The target is a bacterial Imm33-like domain-containing protein.

Target sequence: MQDQQRAVCLQVGAPNVGCNLHQKVGISRNVKEGLRPLNGLRIQPEGDTTGWYIWAGEVFFEASDFFVPLHVVHLADWAPLVIPYLGLPPGWRFLLTEHYEDVWEDRELLKQVEKDLFRSVR

Starting nanobody, numbered sequentially along the chain: QVQLVESGGGSVQAGGSLRLSCAASGRTSGALAMAWFRQAPGKERENVAVIFLYSGKTYYAESVKGRFTISRDNAKNTVYLQMNSLKPEDTAVYYCAAIYYPFLSYDSPDGYDYWGQGTQVTVSS

Predicted complex (target, then binder):
Amino acid sequence: MQDQQRAVCLQVGAPNVGCNLHQKVGISRNVKEGLRPLNGLRIQPEGDTTGWYIWAGEVFFEASDFFVPLHVVHLADWAPLVIPYLGLPPGWRFLLTEHYEDVWEDRELLKQVEKDLFRSVR
Amino acid sequence: QVQLVESGGGSVQAGGSLRLSCAASGRTSGALAMAWFRQAPGKERENVAVIFLYSGKTYYAESVKGRFTISRDNAKNTVYLQMNSLKPEDTAVYYCAAIYYPFLSYDSPDGYDYWGQGTQVTVSS
């Protein structure tokens, strides 16, 4: 886990800020269904969150509880593909399939992004 | 940052056609959906058509179904609105918009994170 995260951060030129196994990500239930692509974005952590929000495919977010809390230690059971990217700092995103990778900084995430969908994880 | 630029607006007689284009530039990865909205004088901005970028699924306002078609090119950086059988009621400024961050609704302006400058469409009788 840590070696892969260090390698990704080095490859994209980002500091590795880590991701505490006992803190939470927001994750959509459809990730376990094998839908692609896997999307991730990291906002500023609040409370017991890592700031990571992860979902699959093109979902129309029909309810404020679309994201559910999941401790990082369990994330490999849901989405092993995302584990190497979890060390990226707030302001970073990824888009992944088994055959595609894009990782980029999105500084708009560092502005106060207030979405009802994120509240259910905090 | 993403910039959206519309083109293709103009004046046309009722029954005519126009094709609008929306070119996206900057960091375009991560877009979830793109849409066309329109705003006539004295009215609120309303959704016209939406395309979801991974599935290709489309949605249309009832007032334009069967006349308008939203589509995208193979490069995924340009979205089009083909407008056929135009009516004077279609006169408005047309805006391209994109969803990049999770939100609850695709037909509300509140869910769209980036907007173009708008292009005028005028349909005369």

Every structure and binding effect described here is a computational prediction, not a measurement.

## Variant 1

With Y100→D/Y101→L/Y114→H in CDR3, predicted affinity is far lower than for the starting design, and no reliable pose emerges. Originally, binder Y100 makes a backbone hydrogen bond to target R93, Y101 hydrogen-bonds to target D106 and packs against D106 and L109, and Y114 grazes target E108. Leucine cannot supply tyrosine's hydroxyl, but the individual effects are unresolved.

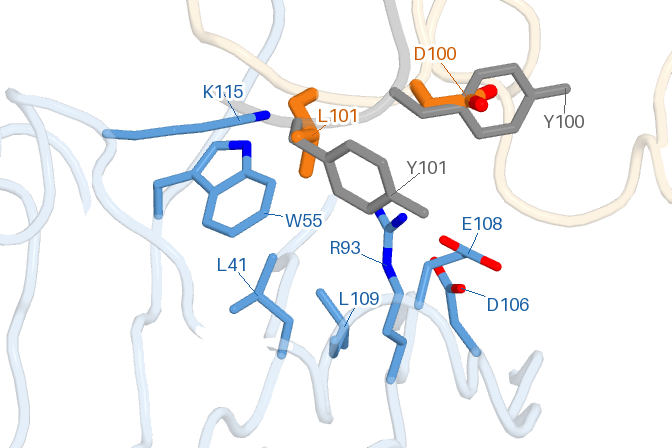
Y101→L and Y100→D near target R93, D106 and L109, with old side chains gray, new ones orange and target residues blue. Dashes in these pictures mark polar contacts in a single prediction; only those that persist from model to model count as bonds in the text.

## Variant 2

Y101→H alone is strongly disfavored by the calculation, again without a dependable pose. Histidine is aromatic and can hydrogen-bond, but it is shorter than tyrosine. It may be unable to reach D106 on the target loop while also covering L109 on the adjacent helix.

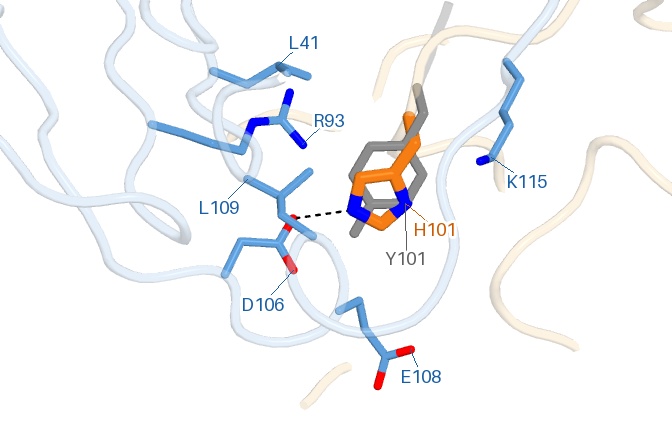
Y101→H near target D106 and L109.

## Variant 3

Y101→R/Y106→Q/Y114→L is predicted to bind much more weakly, and its placement is uncertain. Beyond changing position 101, it removes the binder Y106 ring that rests on target F60 and the Y114 ring beside target E108. Losing so much aromatic surface plausibly contributes.

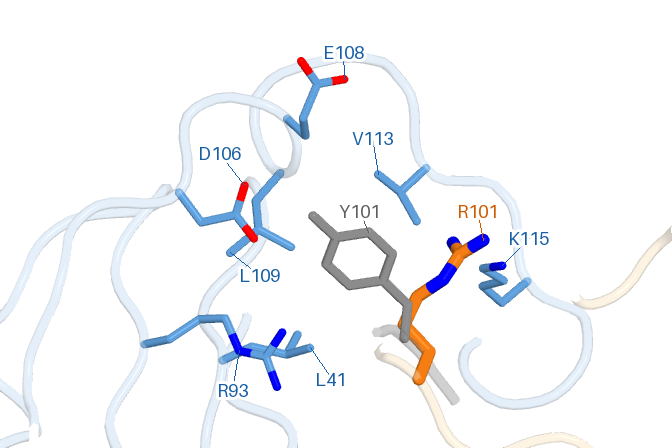
Y101→R, overlaid on the earlier pose, near target R93, D106 and L109.

## Variant 4

For Y54→N/L104→W/S105→V, predicted affinity decreases sharply, with no trustworthy pose. In CDR2, Y54 packs against target P37, E58 and L95, a surface that the smaller asparagine would struggle to cover. In CDR3, L104 lies against target A63 and L117, where tryptophan may be too bulky, while S105 only brushes target F60. No single edit can be blamed.

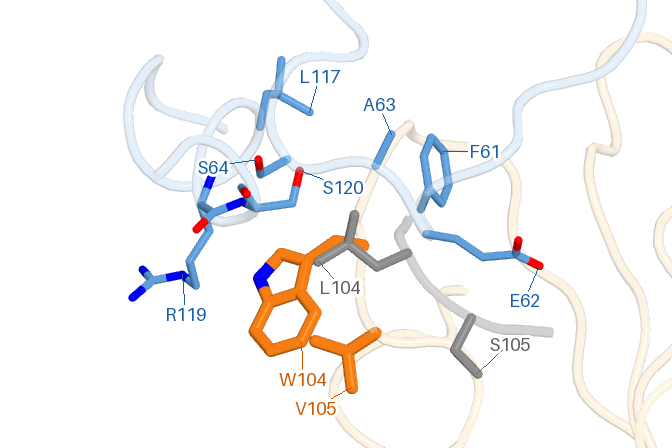
L104→W and S105→V near target F61, A63 and L117.

## Variant 5

P102→F/F103→V/L104→I is far inferior by the score and yields no convincing pose. Binder P102 normally nestles against target W55, F61 and F67, while F103 lightly touches target F61, K115 and L117. Proline's compact ring suits an aromatic surface and restrains the loop. Phenylalanine may upset that fit, although the neighboring edits could also contribute.

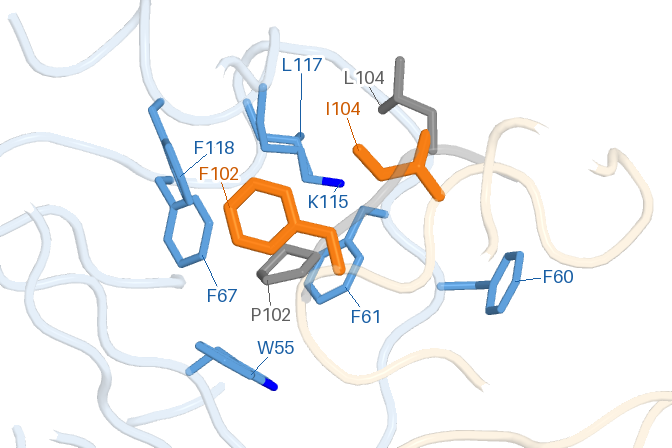
P102→F and L104→I, overlaid on the earlier pose, near target W55, F61, F67 and L117.

## Variant 6

Predicted affinity is lower with Y106→M. The CDR3 tyrosine packs against target F60, whereas methionine finds no lasting contact. A flat ring appears to suit this aromatic patch better than a flexible hydrophobic chain.

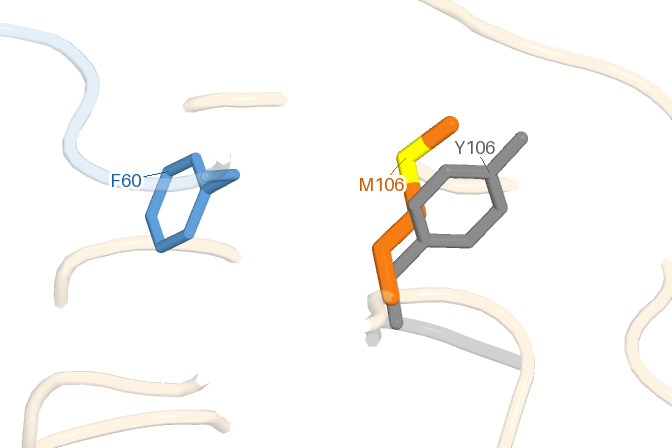
Y106→M beside target F60.

## Variant 7

The calculation strongly disfavors R27→E/G30→Q/F52→Y and gives no reliable pose. In CDR1, R27 forms a salt bridge with target D102 and packs against target W104, so glutamate could turn attraction into repulsion. The other edits enlarge G30, close to target R93 and W104, and add a hydroxyl to F52, which lies against target E58 and F60. The charge reversal is a plausible cause but is not isolated.

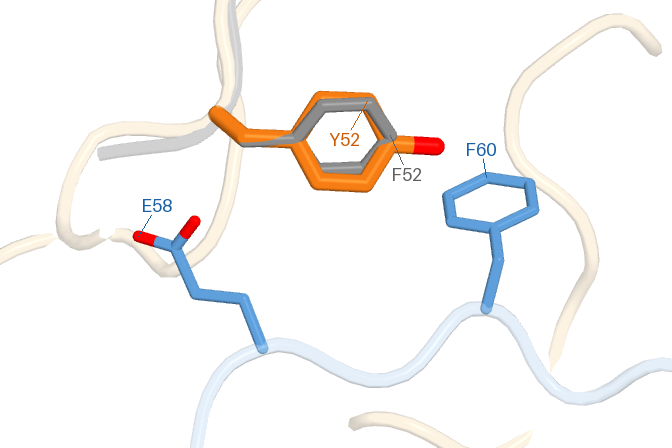
F52→Y, overlaid on the earlier pose, near target E58 and F60.

## Variant 8

With L53→Q in CDR2, predicted affinity increases, and this variant replaces the starting sequence as the working design. The backbone hydrogen bond from L53 to target E58 disappears, and glutamine makes no persistent contact. Neighboring Y54, however, gains packing against target G57. The benefit may come from a small adjustment of the loop, though the contacts do not fully explain it.

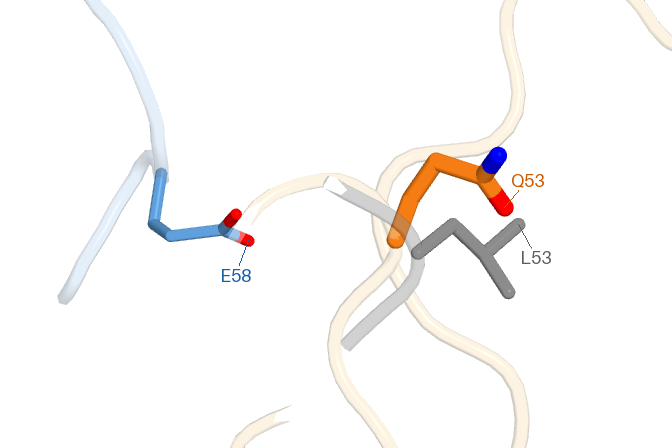
L53→Q beside target E58.

## Variant 9

Y114→W is predicted to bind more weakly than the working design. Tryptophan loses the tyrosine's glancing contact with target E108. Elsewhere, binder L32 gains packing on target E58 and binder Y100 a hydrogen bond to target W104, while binder S29 stops packing on W104. These mixed changes offer no clear explanation.

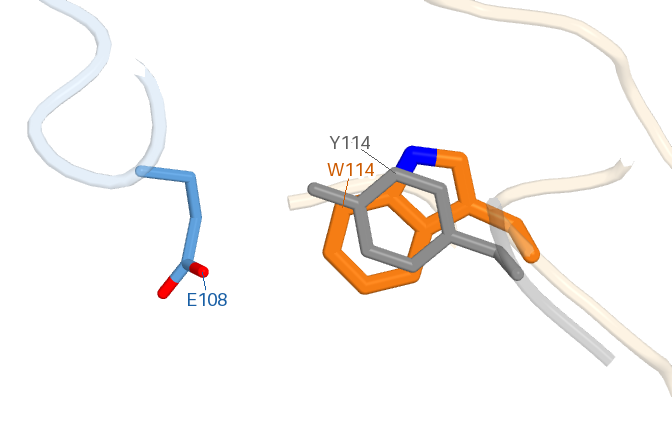
Y114→W beside target E108.

## Variant 10

Q53→L/L104→R/S105→P is inferior by the score. The pose shifts, and binder R104 forms a salt bridge with target E114 in place of leucine's packing on target F61, A63 and L117. P105 loses serine's light touch on target F61, and the restored L53 only skims target E58. Binder P102 gains packing on target V59, and F103 on target F66 and F67. These gains evidently do not compensate, although undoing the favorable Q53 may account for some of the decline.

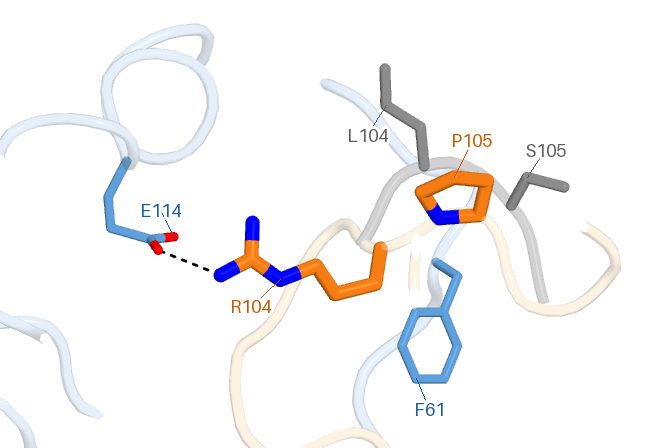
L104→R and S105→P near target F61 and E114, with the old binder overlaid on the new pose.

## Variant 11

Y101→P makes predicted affinity much lower and leaves the pose undetermined. In the working design, this tyrosine hydrogen-bonds to target D106 and packs against D106, L109 and Q112. Proline has neither its reach nor its hydroxyl, and may also distort CDR3. As with histidine, the result suggests a specific need for tyrosine.

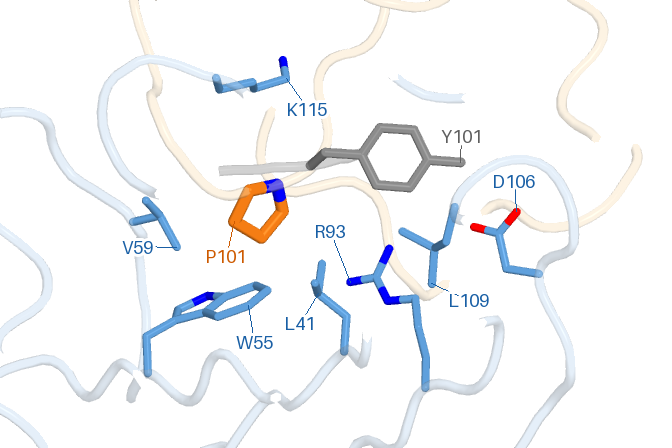
Y101→P, overlaid on the earlier pose, near target R93, D106 and L109.

## Variant 12

A31→N/F52→L/L104→Y is favored by the calculation, and all three edits join Q53 in the working design. Binder position 31 has no stable contact before or after. L52 retains packing on target E58 but gives up F60. Y104 trades leucine's packing on target F61, A63 and L117 for lighter contact with those residues and with F60 and D116. Tyrosine may suit this partly polar edge, but the contacts do not explain the gain, and no edit is tested alone.

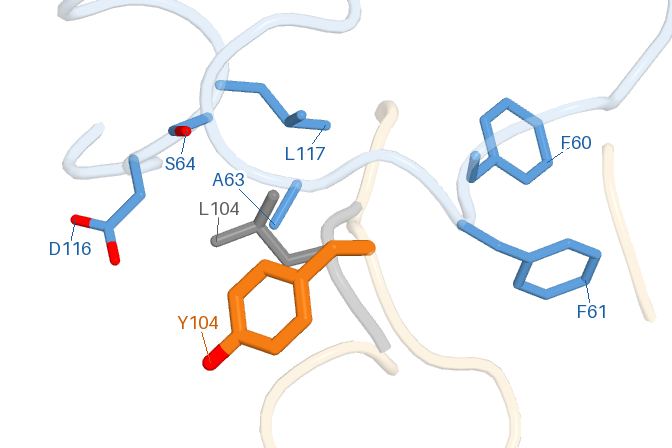
L104→Y near target F60, F61, A63, D116 and L117.

## Variant 13

D110→G leaves predicted affinity essentially unchanged and is not retained. The CDR3 aspartate has no regular partner on the target, and glycine only grazes target K115. This side chain seems to contribute little.

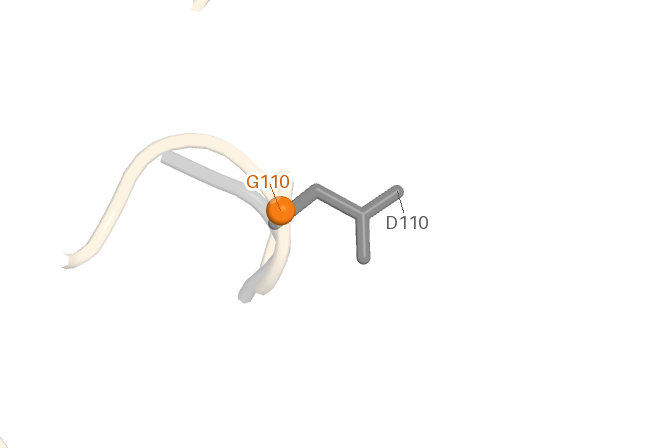
D110→G, with no target residue close enough to be drawn.

## Variant 14

Predicted affinity decreases with S29→Y in CDR1. Tyrosine still packs against target W104 but loses serine's hydrogen bond to target D102, and the salt bridge from binder R27 to D102 also disappears. A new backbone hydrogen bond between binder G111 and target K115 does not offset this. A small hydroxyl side chain probably lets positions 27 and 29 engage D102 together.

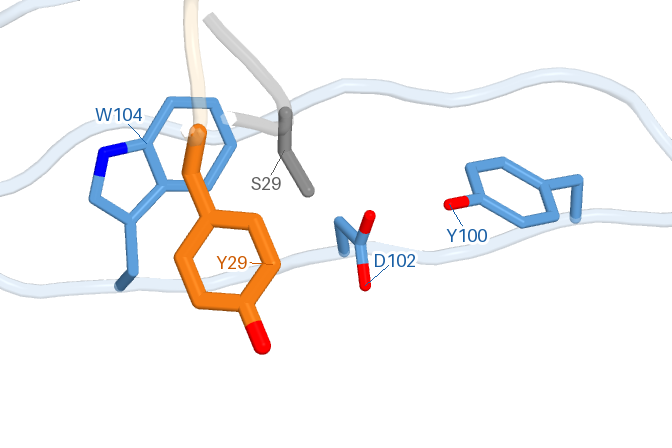
S29→Y near target Y100, D102 and W104.

## Variant 15

K57→T/Y101→R/Y104→I is predicted to bind far more weakly. Binder R101 forms a salt bridge with target D106 and packs against E108 and L109, but brings its positive charge close to target R93, which may be costly. I104 packs only on target L117, and position 57 remains without a steady contact. The hydrogen bond from binder Y54 to target N39 and the salt bridge from binder D113 to target K115 are also lost. Pairing with D106 is thus not enough to sustain this combination.

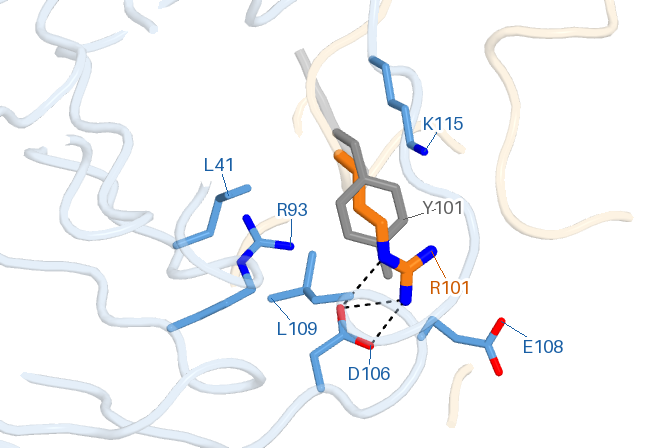
Y101→R near target R93, D106, E108 and L109.

## Variant 16

Y100→T/G111→S/D113→N is about level by the score, so the working design stands. Binder T100 preserves the hydrogen bond to target R93, as expected for a backbone interaction. S111 and N113 lose their contacts with target K115, including the salt bridge. Binder F103 gains packing on target V59 and F60, while S29 loses it on target W104. The salt bridge appears dispensable here, though other changes may mask its loss.

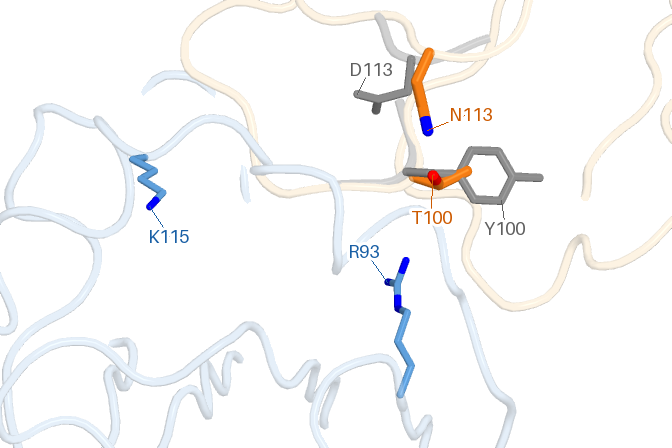
Y100→T and D113→N near target R93 and K115.

## What the predictions favor

The best design is variant 12, carrying A31→N/F52→L/L53→Q/L104→Y. Its predicted affinity is much higher than that of the starting nanobody, and its interface is modelled with confidence.

Final sequence: QVQLVESGGGSVQAGGSLRLSCAASGRTSGNLAMAWFRQAPGKERENVAVILQYSGKTYYAESVKGRFTISRDNAKNTVYLQMNSLKPEDTAVYYCAAIYYPFYSYDSPDGYDYWGQGTQVTVSS

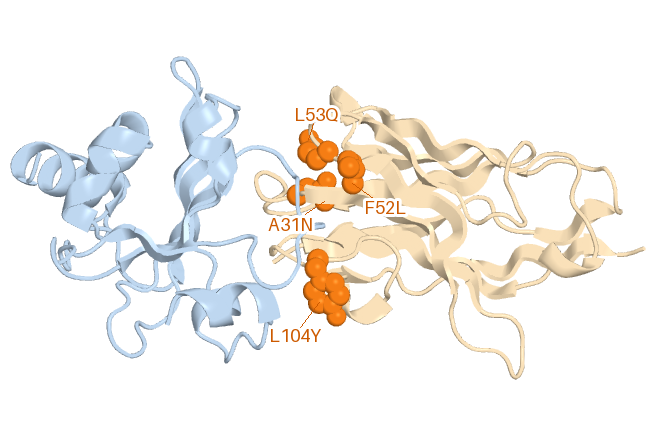
The final complex, with the target pale blue, the binder pale orange and side chains that differ from the start as orange spheres.

The predictions most clearly favor tyrosine at binder position 101, hydrogen-bonding to target D106 and covering L109. Binder 106 prefers an aromatic ring to methionine beside target F60 and F61, packing on the latter in the final design. In CDR1, the favored arrangement pairs a positive R27 with a small, polar S29 against target D102 and W104.

Compact P102 on target W55 and F67 also carries the interface, as do binder Y54 and S55 around target E58, although none was varied alone. Polar Q53 is preferred to leucine, while N31, L52 and Y104 are supported only as a group. Binder positions 100, 110, 111 and 113 appear more tolerant.

The calculations argue against replacing binder Y101, enlarging S29 or placing tryptophan at 114, and less conclusively against reversing the charge of R27. They also give no reason to trade established packing for a new salt bridge.